Researcher: The target is EthD, an ethyl tert-butyl ether degradation protein from Gammaproteobacteria, or possibly one domain of it. The site is a helical surface, and the binder is a nanobody, numbered sequentially along its chain.

Target: MVYARTAFFQGTLTAPERQEFQDYMRAEVVPILQTFPGMQTLQLNFPEVIDPAGPQDLLLMMQHTYADQAAMDAALASERRTLSMHATNKILDKLAILVYHVNFQREALEPSLAK

Starting nanobody: QVQLVESGGGSVQAGGSLRLSCAASGVTFSIFGMGWFRQAPGKQREFVAAILGPRGNKYYADSVKGRFTITRDNAKNTMYLQMDSLKPEDTAVYYCNALIQLGAGEYEDYWGQGTQVTVSS

Predicted structure:
């Protein structure tokens, strides 16, 4: 079963600050994340529309996946995770952005093909 | 084969300075980043400072900001840590770390043997 570590970034930013955050994540943090051992995918999801009941201050949902829990745990225990945390904290501290993580067990199910 | 050679550790009084060096040899592709970690007796290893990524940005642990300065001489594949205003809490074994690309999409961590830094009050 695929495991996914997901980061949710939240904050109230001006348009220039939001662009600064996105540019920093792409240029400085993503290259470090791409070195993580065992990582299968890395996805950055920038909100377009948030339903009225949803978190209106969501800036980014970032997700990376692993073949199993052991692979995910090894990546998260690595020094590369520590390095990415310090790189990420630089922009979070500058712009007063909060982050939290959720680790998911992922089920990928095929859509119905009854045609 | 990749080797990291550390130097510059020693004993100083509080308020003193030390400069650590880490020279990388045997690198066949590229160095993604280099950094320093430290470990005091009975504690977990902790991050100190690093130079990372394609732009070579510098990162510091909060406990050392303003006192430590990391630099790199790319021509020599050598990283330095200037440690000023040293405190007894900085006493630890300091480890050089390098994240080295071995091929497209392939990375490996390398570690030095560690150098002791002792700061007496």
């Amino acid at each position: 079963m695929v495991y996914a570590r997901t980061a949710f970034f939240q904050g109230t930013l001006t348009a220039p600050e939001r662009q600064e955050f996105q540019d920093y994540m792409r240029a400085e943090v993503v290259p470090i994340l791409q070195t993580f051992p065992g990582m299968q995918t890395l996805q950055l999801n920038f909100p377009e529309v948030i339903d009225p009941a949803g978190p209106q201050d969501l800036l980014l949902m970032m997700q990376h996946t692993y073949a199993d829990q052991a692979a995910m745990d090894a990546a998260l225990a690595s020094e590369r995770r520590t390095l990415s945390m310090h790189a990420t904290n630089k922009i979070l501290d500058k712009l007063a952005i909060l982050v939290y993580h959720v680790n998911f067990q992922r089920e990928a199910l095929e859509p119905s093909l009854a045609k | 084969q990749v080797q990291l050679v550390e130097s510059g550790g020693g004993s100083v009084q509080a308020g003193g300075s030390l400069r650590l060096s880490c020279a990388a040899s045997g690198v066949t592709f590229s160095i993604f980043g280099m950094g320093w970690f430290r470990q005091a007796p009975g504690k977990q290893r902790e991050f100190v400072a690093a130079i990372l990524g394609p732009r070579g940005n510098k990162y510091y642990a909060d406990s050392v900001k303003g006192r430590f300065t990391i630099t790199r001489d790319n021509a020599k594949n050598t990283m330095y840590l200037q440690m000023d205003s040293l405190k007894p809490e900085d006493t630890a074994v300091y480890y050089c770390n390098a994240l080295i690309q071995l091929g497209a999409g392939e990375y490996e961590d390398y570690w030095g043997q560690g150098t002791q830094v002792t700061v007496s009050s």

Modeller: The structures are computed rather than measured, so every effect on binding is a prediction. Each mutant is built on the current lead and compared with it, beginning with that starting design.

Researcher: Does Y59K weaken or strengthen binding?

Modeller: It weakens predicted binding sharply. Tyr59, in the binder's CDR2, rests against the target's Ala87 and Lys90. The mutant has no reliable placement, but lysine plausibly brings one positive charge too near another.

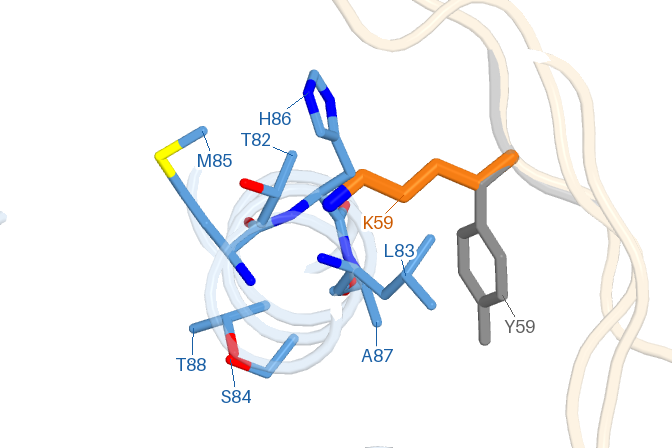
Y59K overlaid on the earlier pose near target Leu83, His86 and Ala87, with the old side chain gray, the new orange and the target's residues blue. In every panel, a dashed line is a polar contact in that particular model; the description keeps to bonds found in a majority of the models.

Researcher: Will the target be bound less tightly after L52S/N57S?

Modeller: Yes, far less tightly in the prediction. In CDR2, Leu52 covers the target's Ile32 and Leu83, while Asn57 hydrogen-bonds to its Glu28. The new pose is uncertain; serine may be too short for either job.

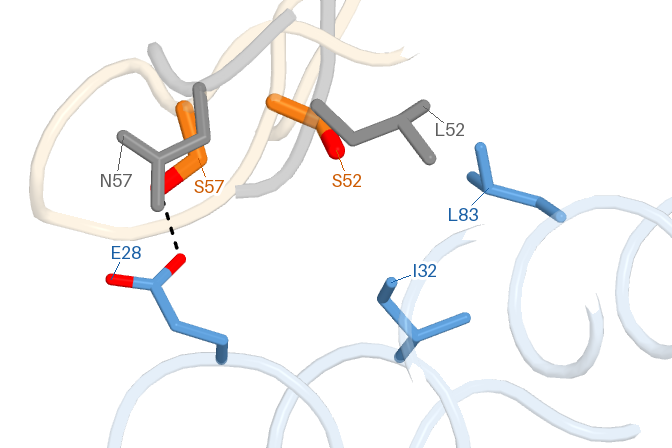
L52S/N57S with target Glu28, Ile32 and Leu83.

Researcher: Determine whether binding rises after F32M/D109Y.

Modeller: No, computed binding falls steeply. Phe32 in CDR1 lies on the target's Pro31, Ile32 and Thr35, and Asp109 in CDR3 forms a salt bridge with its Arg80. A ring and a charge go together, and the unsettled pose can't show which matters more.

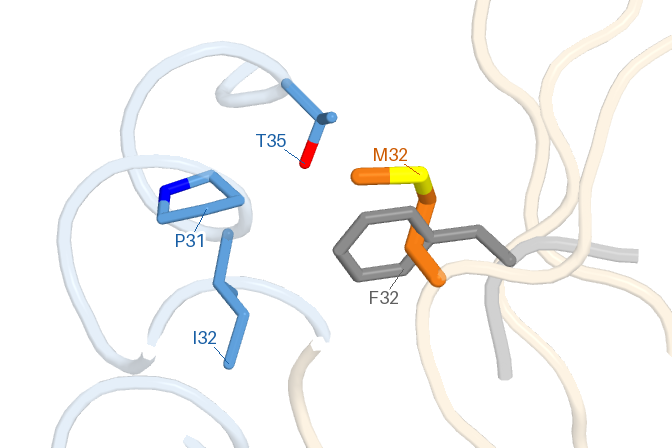
F32M with target Pro31, Ile32 and Thr35.

Researcher: Does F32D/L52M help or hurt?

Modeller: It is predicted to hurt badly. Both original side chains touch the target's Ile32. There are no trustworthy new contacts, but aspartate would put a charge on a largely nonpolar patch. Methionine's share is unknown.

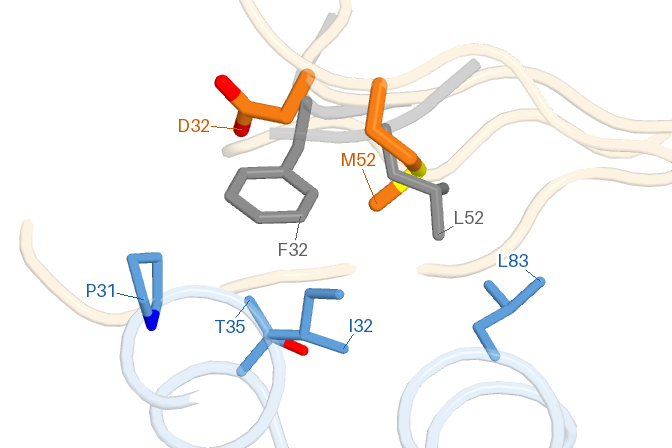
F32D/L52M overlaid on the earlier pose, with target Pro31, Ile32, Thr35 and Leu83.

Researcher: Can you tell me whether Y107M damages the interface?

Modeller: Yes, modelled binding suffers. Tyr107 in CDR3 leans on the target's Thr35 and makes a backbone hydrogen bond to its Arg80. The mutant's position is unclear; perhaps flexible methionine steadies the loop less well than a ring.

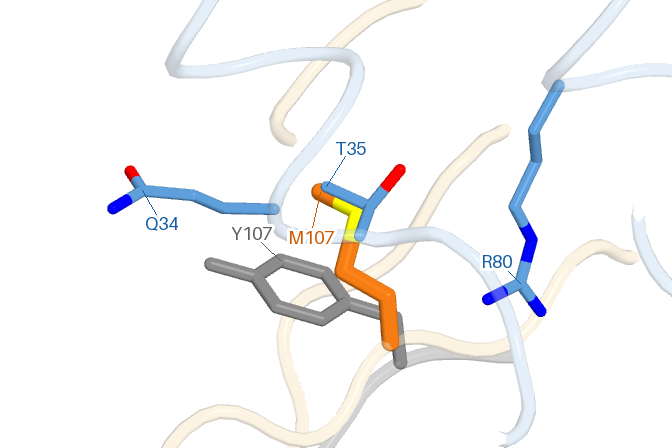
Y107M overlaid on the earlier pose, with target Gln34, Thr35 and Arg80.

Researcher: State how F32Y/Y59I alters the interaction.

Modeller: The predicted interaction is diminished. One swap adds a hydroxyl by the target's Pro31 and Ile32; the other replaces the ring by its Ala87 with a branched chain. Without a dependable pose, I can't separate them.

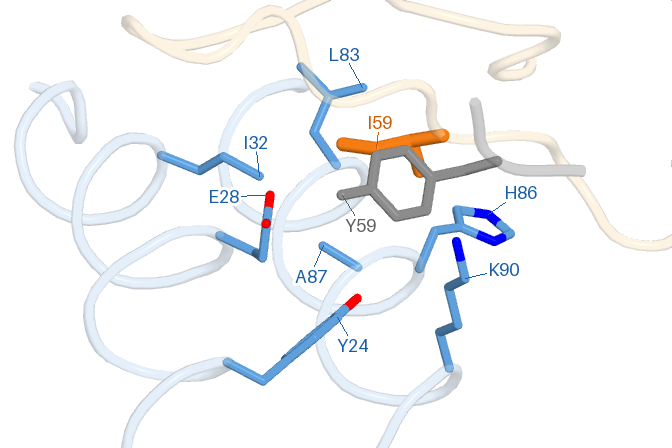
Y59I with target residues including His86, Ala87 and Lys90.

Researcher: Does L99Y/Y107D weaken or strengthen binding?

Modeller: It greatly weakens computed binding. Leu99 in CDR3 fits against the target's Thr35 and Arg80, which Tyr107 also contacts. Tyrosine might crowd that space while aspartate strips away nonpolar surface, though the pose is too doubtful to say.

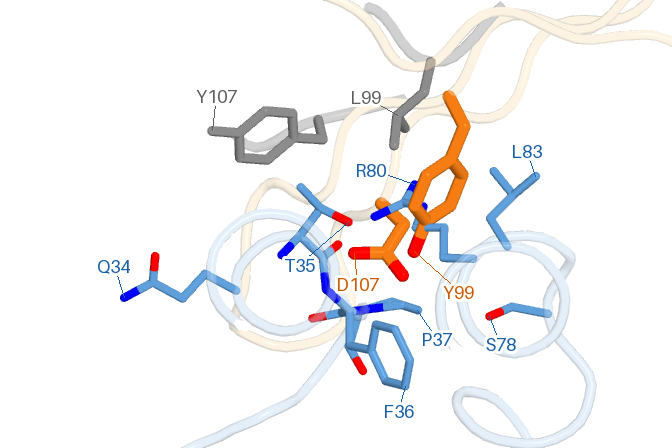
L99Y/Y107D overlaid on the earlier pose near target Thr35, Arg80 and Leu83.

Researcher: Is the target bound less tightly after L52F/D109E?

Modeller: Yes, less tightly by prediction, with no firm placement. Both swaps keep their chemistry but grow, so crowding at the target's Ile32 and Leu83, or poorer geometry at its Arg80, is possible.

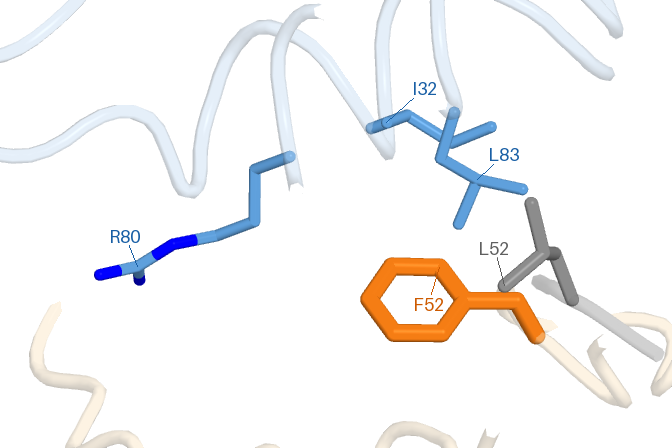
L52F with target Ile32, Arg80 and Leu83.

Researcher: Determine whether binding rises after D109K.

Modeller: No, predicted binding drops a long way. The binder's salt-bridging aspartate becomes a long, positive side chain that could repel the target's Arg80. That is an inference, since the new contacts are unresolved.

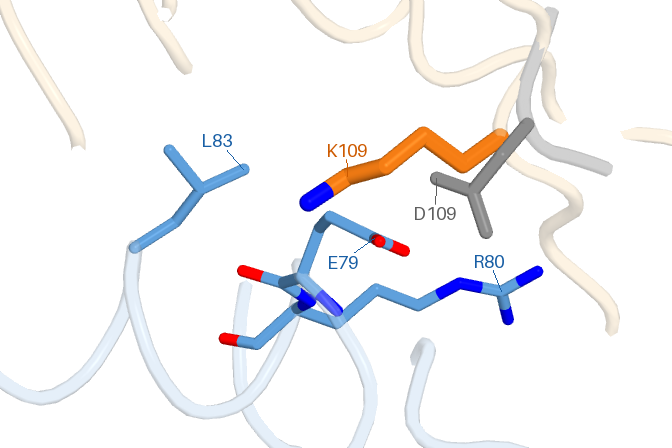
D109K overlaid on the earlier pose, with target Glu79, Arg80 and Leu83.

Researcher: Does Y59N/Y107F help or hurt?

Modeller: It hurts modelled binding severely, leaving the pose in doubt. Asparagine offers less nonpolar surface to the target's Ala87, and phenylalanine drops the hydroxyl from the ring by its Thr35. Either could contribute.

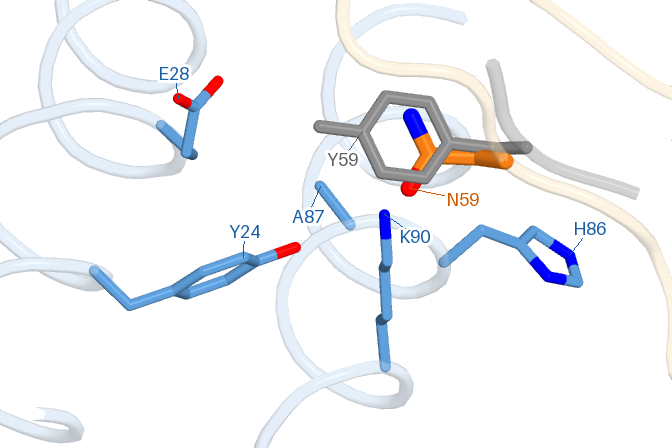
Y59N with target residues including His86, Ala87 and Lys90.

Researcher: Can you tell me whether P54A/N57R damages the interface?

Modeller: Yes, binding is expected to suffer heavily. Pro54 in CDR2 touches the target's Pro31, and alanine may loosen the loop. Arginine replaces the asparagine bonded to the target's Glu28, but no credible pose shows a salt bridge forming. The lead remains the starting design.

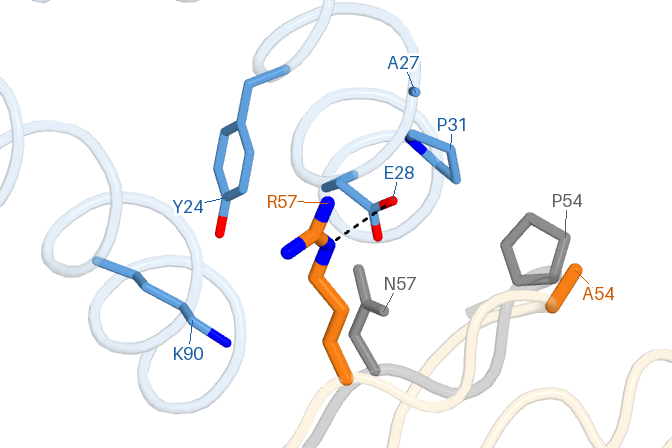
P54A/N57R with target residues including Glu28, Pro31 and Lys90.

Researcher: State how N57F/Y59L alters the interaction.

Modeller: The predicted interaction is enhanced, and this becomes the current lead. The binder's Phe57 trades the hydrogen bond for packing against the target's Tyr24, Glu28 and Ala87. Its Leu59 meets His86 and Ala87, where tyrosine met Ala87 and Lys90. Better nonpolar coverage may explain the gain, which belongs to the pair.

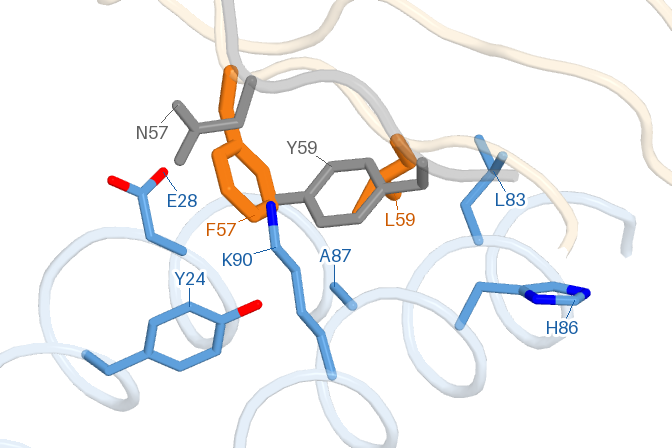
N57F/Y59L with target residues including Tyr24, Glu28, His86 and Ala87.

Researcher: On this lead, does Y107M weaken or strengthen binding?

Modeller: It weakens computed binding drastically, and the placement is again unreliable. The changes in CDR2 don't appear to make the ring by the target's Thr35 dispensable.

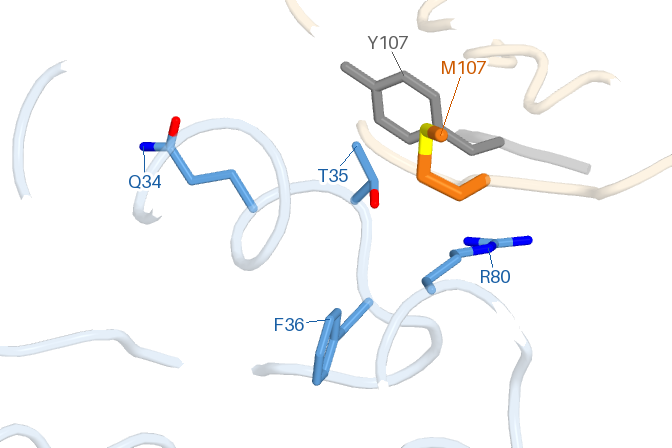
Y107M overlaid on the earlier pose near target Thr35 and Arg80.

Researcher: Will the target be bound less tightly after A50N?

Modeller: Yes, less tightly in the model. Ala50 in CDR2 only grazes the target's Leu83, and asparagine makes fuller contact. Pressing a polar amide against leucine probably costs more than the contact returns.

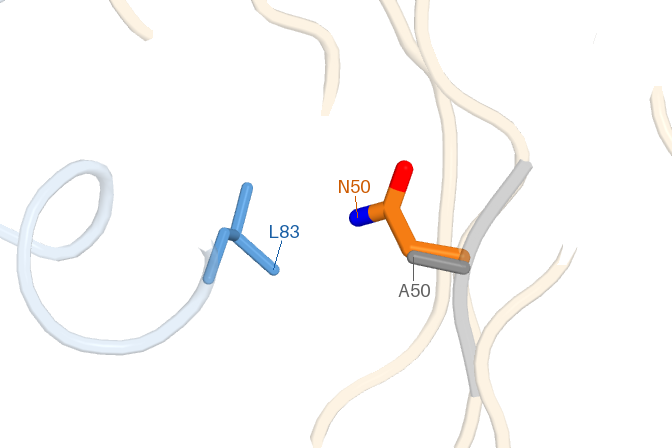
A50N with target Leu83.

Researcher: Determine whether binding rises after D109L.

Modeller: No, predicted binding plunges, with no clear pose. Leucine gives up the salt bridge to the target's Arg80 and offers nothing polar to it or to neighbouring Glu79.

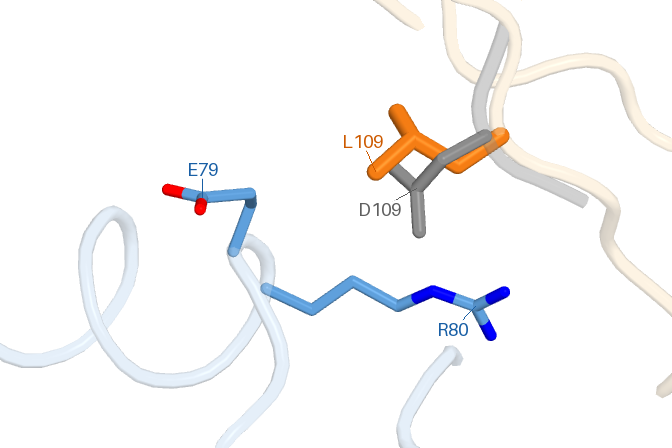
D109L overlaid on the earlier pose, with target Glu79 and Arg80.

Researcher: Does D109S help or hurt?

Modeller: It helps predicted binding and is carried forward. Serine exchanges the Arg80 salt bridge for a hydrogen bond to the target's Glu79. In the binder's framework, Arg45 loses its bridge to Glu79, while Phe37 gains the target's Thr82. A small polar group seems to suit this spot even without a charge.

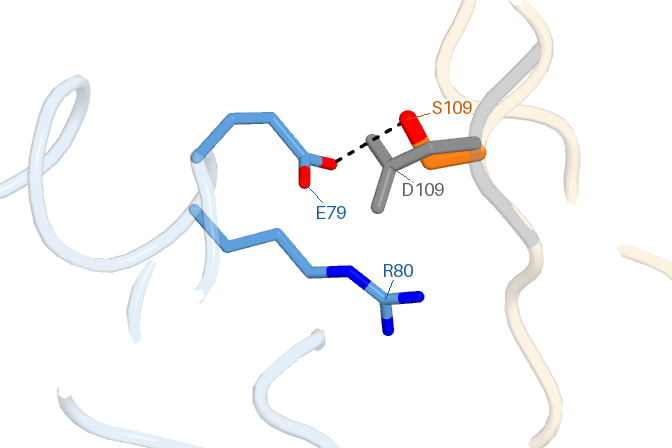
D109S with target Glu79 and Arg80.

Researcher: Can you tell me whether L59Y/Y107F damages the interface?

Modeller: Yes, modelled binding suffers. The binder's Tyr59 keeps the target's His86 and Ala87, adds Lys90 and hydrogen-bonds to Tyr24. But the ring at 107 moves from the target's Thr35 to Pro31; the binder's Phe32 also loses Thr35, and its Leu52 loses Ile32. Those losses may outweigh the gains.

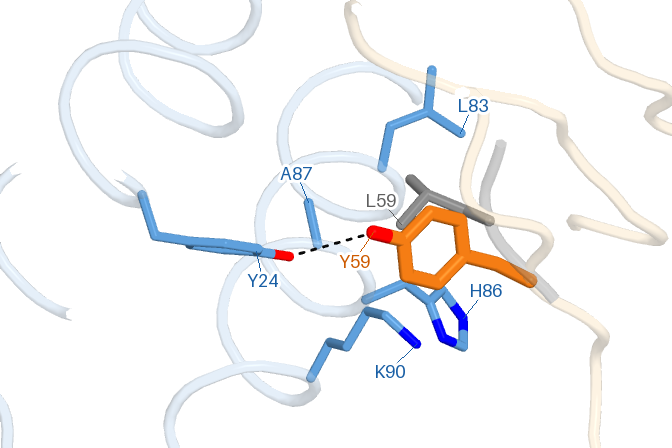
L59Y with target Tyr24, Leu83, His86, Ala87 and Lys90.

Researcher: State how L52I/F57N alters the interaction.

Modeller: The computed interaction is enhanced, giving a new lead. The binder's Ile52 keeps leucine's contacts with the target's Ile32 and Leu83. Restored Asn57 still touches Glu28, but hydrogen-bonds to Tyr24 and Lys90, which phenylalanine only lay against. The backbone of the binder's Lys58 also bonds to Lys90. This polar network may help, though neither swap is isolated.

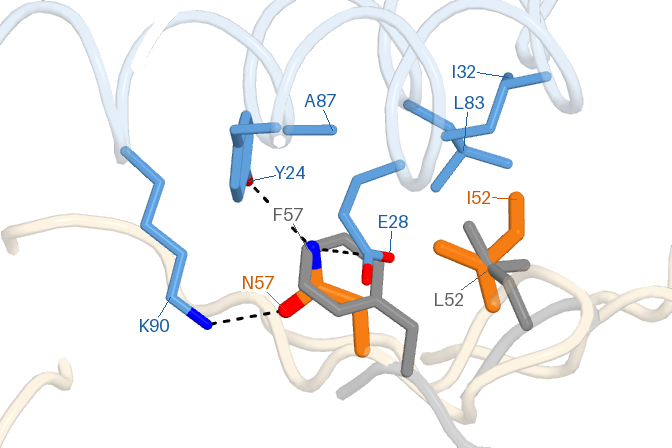
L52I/F57N with target residues including Tyr24, Glu28, Ile32, Leu83 and Lys90.

Researcher: Does R55I/Y107M weaken or strengthen binding?

Modeller: It weakens predicted binding greatly. In CDR2, isoleucine touches the target's Glu28 as arginine did, but without the complementary charge. The binder's Met107 reaches Pro31 as well as Thr35, yet its Phe32 loses Thr35 and its Pro54 loses Pro31. Methionine's earlier results make it a suspect, without clearing isoleucine.

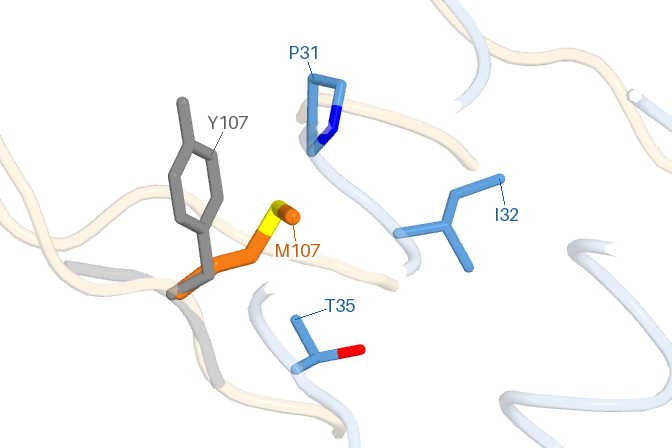
Y107M with target Pro31, Ile32 and Thr35, the old binder overlaid on the new pose.

Researcher: Which design is best overall?

Modeller: The one carrying L52I/Y59L/D109S, with position 57 back at asparagine. It is predicted to bind far better than the start, and its modelled interface is confident.

Final nanobody: QVQLVESGGGSVQAGGSLRLSCAASGVTFSIFGMGWFRQAPGKQREFVAAIIGPRGNKLYADSVKGRFTITRDNAKNTMYLQMDSLKPEDTAVYYCNALIQLGAGEYESYWGQGTQVTVSS

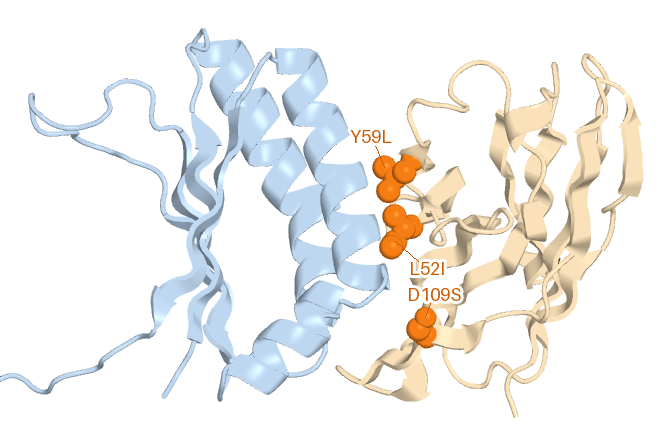
The final complex, target pale blue and binder pale orange, with side chains that differ from the start as orange spheres.

Researcher: What does this target want from a binder?

Modeller: The predictions favor nonpolar coverage of the target's Pro31, Ile32, Thr35 and Leu83, supplied by the binder's Phe32, Pro54, Leu99, Tyr107, framework Phe47 and a branched aliphatic residue at 52. The binder's Leu59 suits the target's His86 and Ala87, alongside an Asn57 that hydrogen-bonds to Tyr24 and Lys90. At the target's Glu79, they favor a small polar Ser109 and packing from framework Trp111. Several of these preferences rest on paired swaps, and Phe47 and Trp111 on contacts alone.

On the binder, they argue against lysine at 59, lysine or leucine at 109, asparagine at 50, and replacing the Tyr107 ring with methionine.